Scientist: How does a binder grip a surface that is both greasy and charged? This site on the HicB-like antitoxin from Blautia obeum offers nonpolar side chains on a helix, with acidic groups and an arginine nearby. The binder is a nanobody, and both chains are numbered sequentially, without an antibody scheme.

The target sequence is MNYCIVMKYSAKGNCYIVTVPDLPGCMADERTPNEAFENVKNVIQEWIDTAKTAGREVPEPSFGQDNF

The starting design is QVQLVESGGGPVEAGGSLRLSCAASGRISRGYIMAWFRQAPGKEREFLSVLDLSDDSTSIADSVKGRFTMSRDPAKITVYLQMNGLKPEDTAVYYCAAIRAFFLELAGEPALYRDWGQGTQVTVSS

Colleague: Every structure and binding effect here comes from computation, not experiment. At the start, the binder's CDR3 covers the target helix: Phe102 and Phe103 pack on Trp47 and Thr50, and Leu112 on Thr53 and Ala54. Binder residues Arg27, Arg30, Arg100 and Glu105 form salt bridges with the target's Glu30, Asp29, Glu46 and Arg56, respectively. Each round is compared with the baseline, the best design so far.

Scientist: Does predicted binding rise after S54I in CDR2 and G108P in CDR3?

Colleague: No, it stays about flat. Neither original residue has a steady target contact. Ile54 only grazes the target's Met27, and Pro108 makes no lasting contact. Elsewhere, the binder loses Arg27's salt bridge and Leu112's packing on Ala54. The starting design remains the baseline.

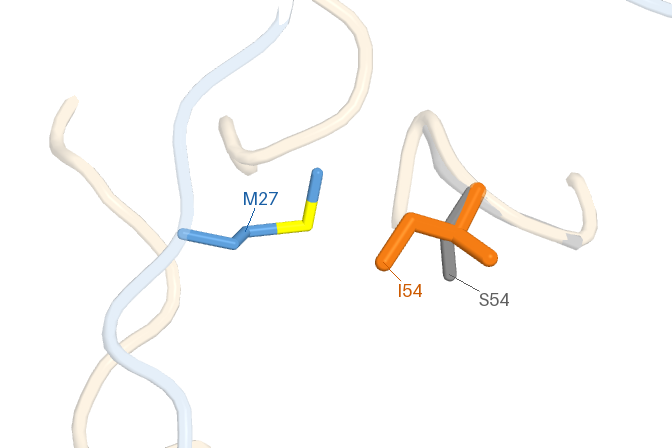
S54I is shown near the target's Met27, with the old side chain gray, the new one orange and target residues blue. Dashes in these pictures mark polar contacts in a single prediction; the description keeps to bonds found in a majority of the models.

Scientist: Is the effect of G31Y in CDR1 and S54R on modelled affinity positive, negative or null?

Colleague: Positive, and both mutations enter the baseline. Gly31 only brushes the target's Met27, whereas Tyr31 packs along the strand at Met27, Ala28 and Asp29 and hydrogen-bonds to Asp29. A ring with a polar tip suits that mixed surface. Arg54 has no steady contact, so tyrosine is the likelier contributor, though the two change together.

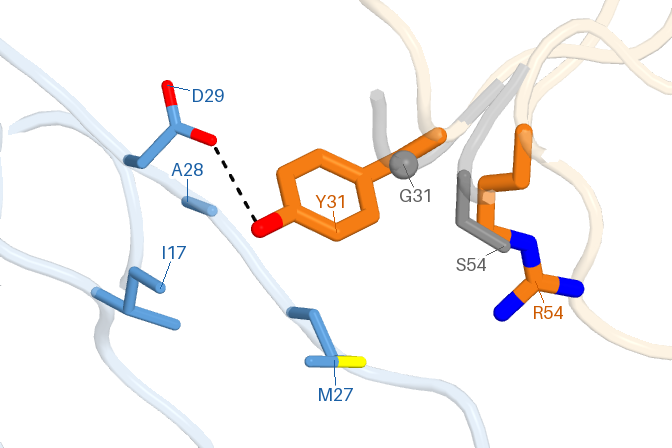
G31Y and S54R are shown with the target's Ile17, Met27, Ala28 and Asp29.

Scientist: How do L104P, A111V and L112I, all in CDR3, affect computed binding strength?

Colleague: It increases, and all three are kept. Position 104 has no steady contact either way, and 111 still skims the target's Thr53. Ile112 lightly touches Thr50 and Ala54, where leucine packs on Thr53 and Ala54. These contacts don't explain the gain; proline and the branched side chains may stiffen the loop.

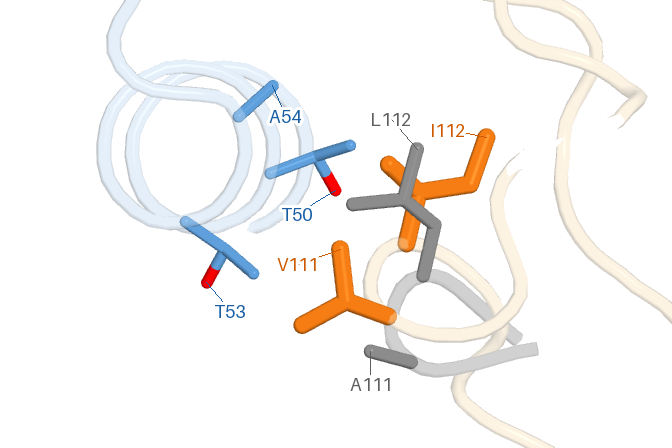
L112I and A111V are shown with the target's Thr50, Thr53 and Ala54.

Scientist: What happens to predicted affinity when F102Y, F103S and R114S are introduced into CDR3?

Colleague: It falls sharply, so the baseline stands. There, Phe102 packs against the target's Cys26, Val43, Glu46, Trp47 and Thr50, Phe103 covers Trp47, Thr50 and Ala51, and Arg114 grazes the helix. The variant has no reliable placement, so its contacts are unknown. Adding a hydroxyl to one ring and removing the other plausibly spoils the nonpolar fit.

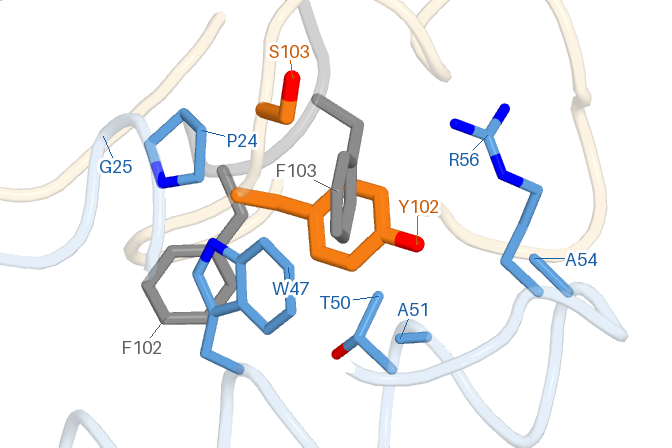
F102Y and F103S are shown with target residues including Trp47, Thr50 and Ala51.

Scientist: Is binding expected to rise after R30I in CDR1, with F102G and E105G in CDR3?

Colleague: No, it drops steeply, and no dependable complex emerges. The mutations remove the Phe102 ring and the charges that pair with the target's Asp29 and Arg56. Any of those losses could matter, and none is carried forward.

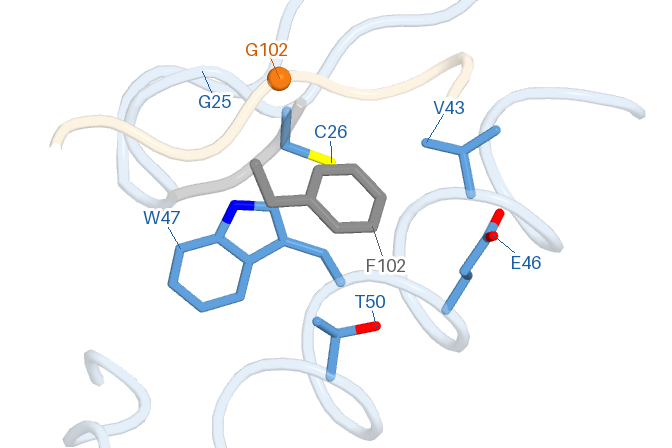
F102G is shown with target residues including Val43, Trp47 and Thr50.

Scientist: Are F102W, F103L and E105D together positive, negative or null for computed affinity?

Colleague: Strongly negative, so they are discarded. The model cannot place this binder with confidence. Tryptophan may be too bulky for the space Phe102 fills, leucine lacks Phe103's flat face against the target's Trp47, and aspartate has less reach toward Arg56. Keeping the broad chemical classes appears insufficient.

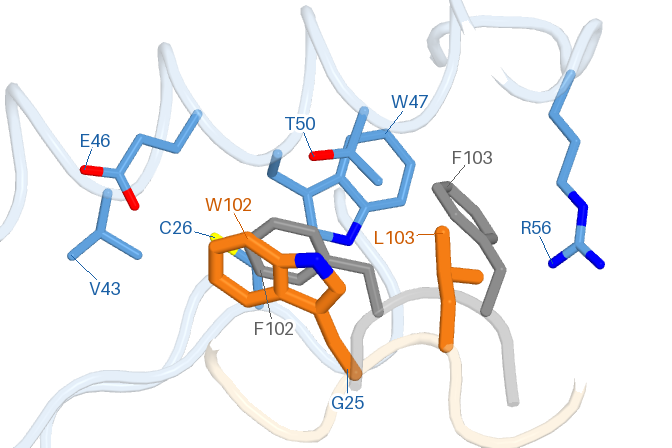
F102W and F103L are shown with target residues including Trp47, Thr50 and Arg56.

Scientist: What is the impact of R27L in CDR1 and I112V on predicted binding strength?

Colleague: It decreases, and the baseline is unchanged. Arg27, which in this baseline just brushes the target's Asn39, gives way to a leucine with no steady contact. Val112 keeps isoleucine's light touch on Thr50 and Ala54. Such small differences explain little, though losing a positive charge near an acidic surface may hurt.

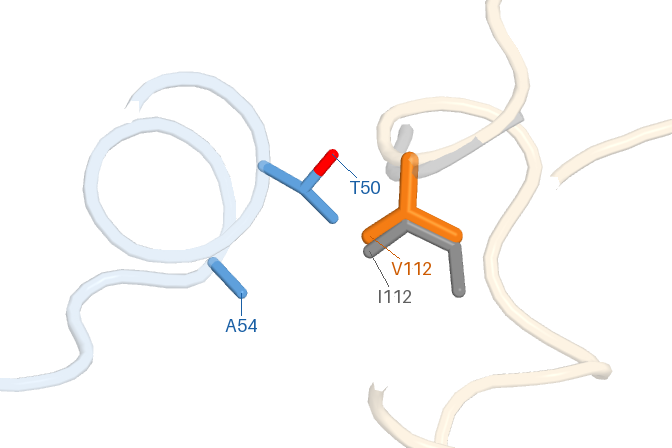
I112V is shown with the target's Thr50 and Ala54.

Scientist: What happens to modelled affinity with F102L and L106M in CDR3?

Colleague: It falls, and neither is kept. Leu102 still packs on the target's Glu46 and Trp47 but loses Cys26, Val43 and Thr50. Met106 rests on Ala54, where leucine rests on Arg56. The shrunken footprint at 102 suggests that a greasy side chain also needs the ring's breadth.

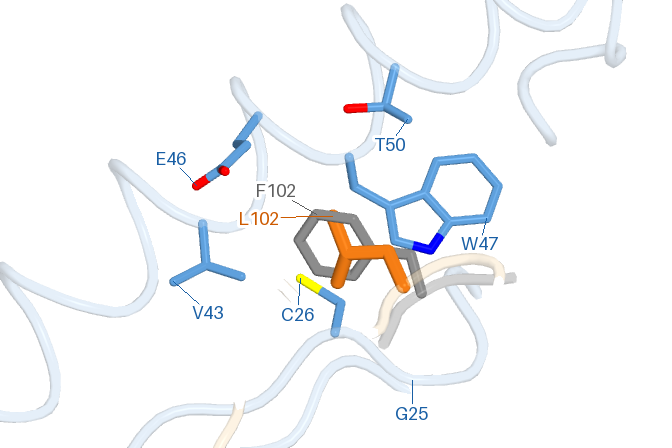
F102L is shown with target residues including Val43, Glu46, Trp47 and Thr50.

Scientist: Does computed binding rise after Y31G and E105D?

Colleague: No, it falls, so the baseline keeps Tyr31 and Glu105. Glycine gives up the packing along the target strand and the hydrogen bond to Asp29, and the binder's neighbouring Arg30 loses its salt bridge there too. Asp105 still pairs with the target's Arg56, which points to the missing tyrosine as the likelier cause.

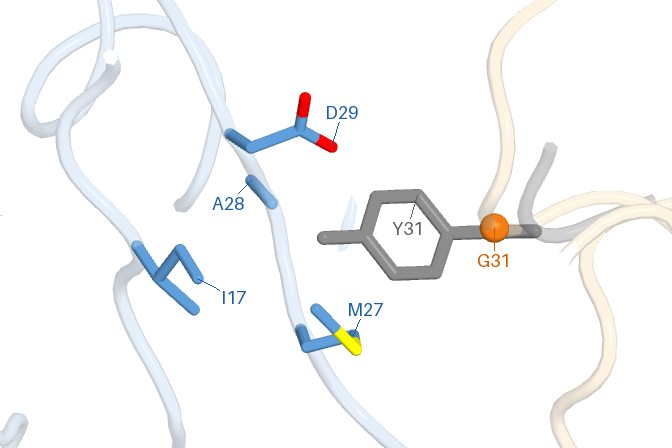
Y31G is shown with the target's Ile17, Met27, Ala28 and Asp29.

Scientist: Take Y31H, with I99R and F102T in CDR3. Is the predicted effect positive, negative or null?

Colleague: Negative, and the baseline holds. His31 retains the hydrogen bond to the target's Asp29 and packs on Met27, but misses Ala28. Arg99 loses isoleucine's faint contact with Thr50, where the binder's Ile112 now packs. Thr102 reaches only Gly25 and Trp47. Smaller side chains at 31 and 102 cover less target, which probably contributes.

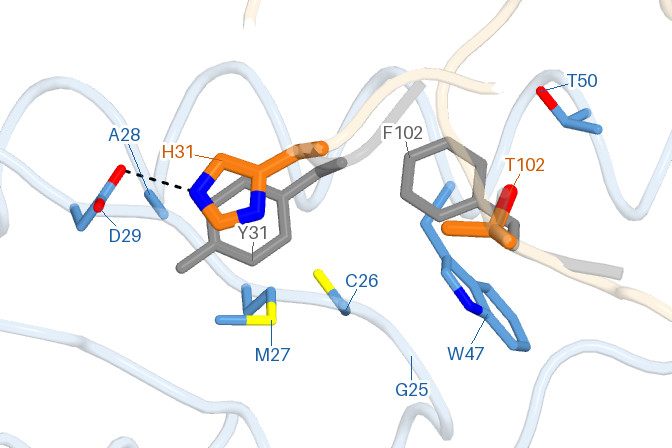
F102T and Y31H are shown with target residues including Gly25, Met27, Asp29 and Trp47.

Scientist: How do S29N in CDR1, D56G in CDR2 and I99G in CDR3 affect expected binding strength?

Colleague: It increases, making this the new baseline. Positions 29 and 56 have no steady contact before or after, and Gly99 gives up the graze on the target's Thr50. Elsewhere, the binder's Arg54 now packs on Met27 and Ile112 on Thr50. The loops may settle differently, but the Ile112 contact also appears in the previous round, so it cannot be the whole explanation.

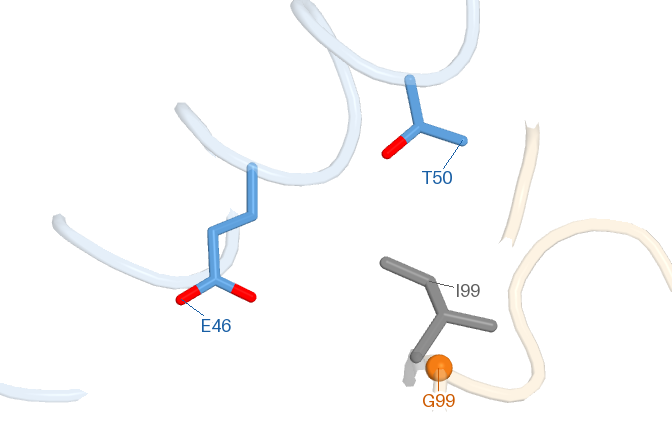
I99G is shown with the target's Glu46 and Thr50.

Scientist: What happens to predicted affinity when F102H and R114L go in?

Colleague: It falls a long way, leaving no trustworthy pose, and both are dropped. Histidine puts a smaller, polar ring where Phe102 meets the target's Gly25, Val43 and Trp47, and burying it may be costly. Leucine also removes Arg114's charge, which lies at the edge of the target's Glu46.

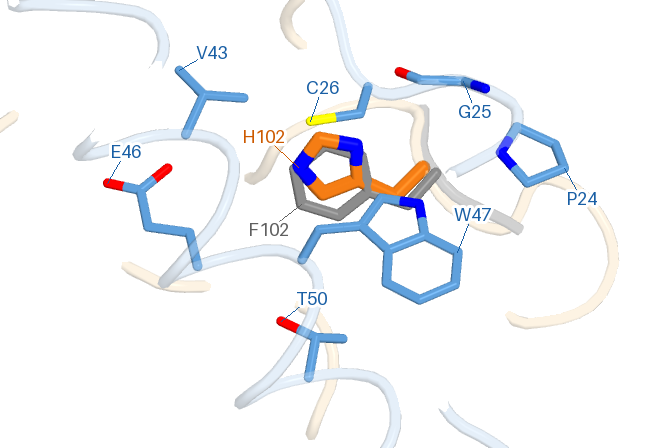
F102H is shown with target residues including Gly25, Val43, Glu46 and Trp47.

Scientist: Does modelled binding rise after R54D in CDR2 and R100G in CDR3?

Colleague: Yes, it rises, and both join the baseline. Asp54 loses the packing on the target's Met27. Gly100 only skims Glu46, giving up arginine's salt bridge there and its packing on Val43. However, the binder's Tyr32 now hydrogen-bonds to Glu46, Arg114 packs on it, and Asn29 hydrogen-bonds to the Met27 backbone. Removing a long side chain may let other residues make better use of the same target group.

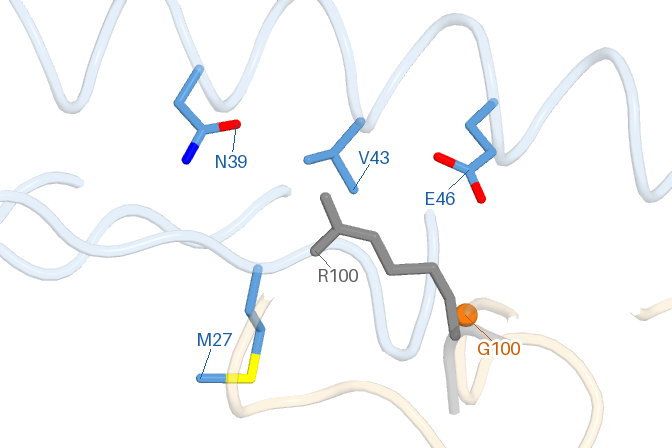
R100G is shown with the target's Met27, Asn39, Val43 and Glu46.

Scientist: Is Y32D in CDR1, with V111A in CDR3, positive, negative or null for computed affinity?

Colleague: Heavily negative, with no credible complex, so the baseline stays. Tyr32 both packs on and hydrogen-bonds to the target's Glu46, and aspartate would probably repel that carboxylate. Alanine also trims Val111, which in this baseline packs on Ala54.

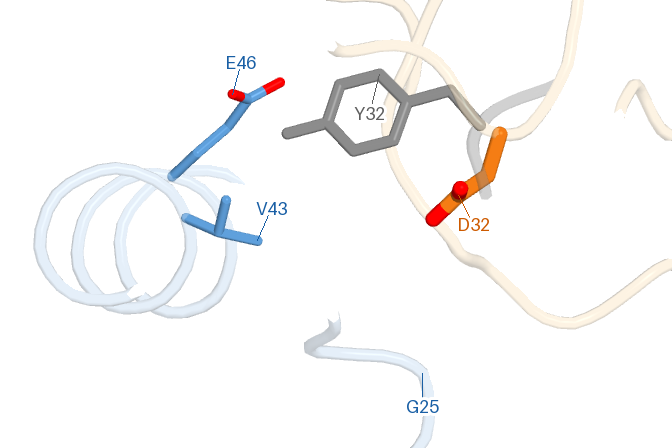
Y32D, laid onto the earlier design's pose, is shown with the target's Gly25, Val43 and Glu46.

Scientist: What do Y32S and F102Y do to predicted binding strength?

Colleague: It decreases greatly, the placement becomes uncertain, and neither is retained. Serine has a hydroxyl but probably lacks the reach to the target's Glu46. Tyr102 again adds a polar group where phenylalanine fits against the helix. Either could be responsible.

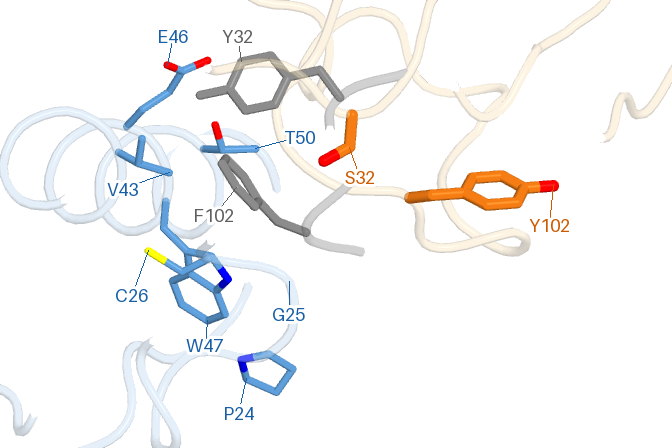
F102Y and Y32S, laid onto the earlier design's pose, are shown with target residues including Val43, Glu46 and Trp47.

Scientist: What happens to expected affinity with R27N, Y32N and F102T?

Colleague: It falls far, again without a reliable pose, and the baseline is kept. Asn27 cannot form the salt bridge that Arg27 makes here with the target's Glu30, and both aromatic rings become short polar groups. An earlier Thr102 variant still holds a pose, so the other losses or the changed baseline probably matter too.

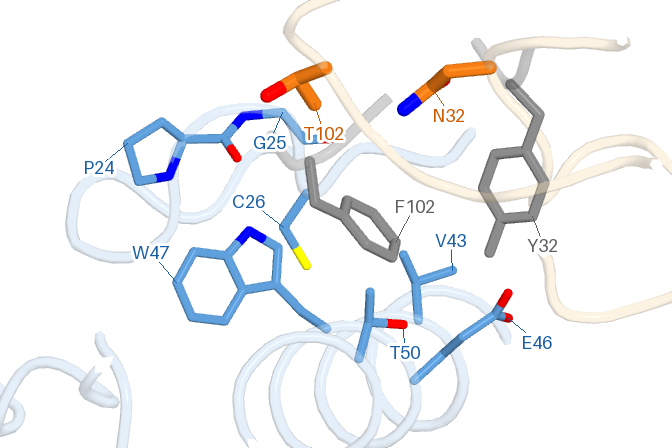
F102T and Y32N, laid onto the earlier design's pose, are shown with target residues including Gly25, Glu46 and Trp47.

Scientist: Which design comes out best overall?

Colleague: The baseline reached with R54D and R100G. Relative to the start it carries S29N, G31Y, S54D, D56G, I99G, R100G, L104P, A111V and L112I. It is predicted to bind far better, with a confidently modelled interface.

Its sequence is QVQLVESGGGPVEAGGSLRLSCAASGRINRYYIMAWFRQAPGKEREFLSVLDLDDGSTSIADSVKGRFTMSRDPAKITVYLQMNGLKPEDTAVYYCAAGGAFFPELAGEPVIYRDWGQGTQVTVSS

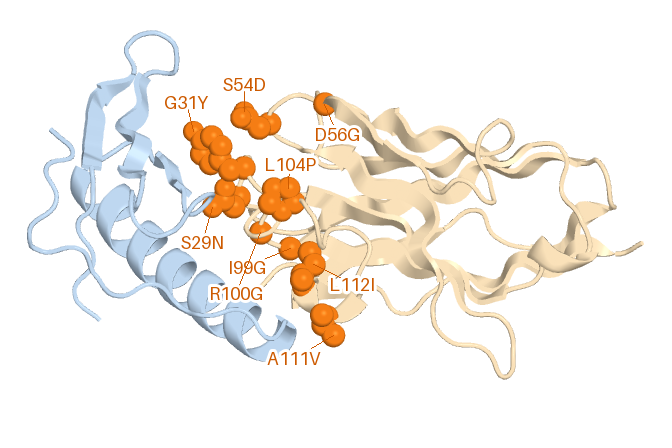
The final complex is shown with the target pale blue, the binder pale orange and side chains that differ from the start as orange spheres.

Scientist: So what does this target want from a binder?

Colleague: The predictions favor phenylalanine at binder positions 102 and 103, over the target's Trp47 and Thr50, with nonpolar Val111 and Ile112 along the same helix. They favor tyrosines at 31 and 32, which combine packing with hydrogen bonds to the target's Asp29 and Glu46. Around these, the binder's Arg27, Arg30 and Arg114 pair with Glu30, Asp29 and Glu46, while Glu105 and Leu106 meet Arg56. Glycines at 99 and 100 may leave useful room.

The predictions argue against shrinking either tyrosine, placing an acid beside the target's Glu46, or replacing Phe102: every variant with a smaller, larger or more polar residue there fares worse. Since mutations always come in groups, each single-position preference remains an inference.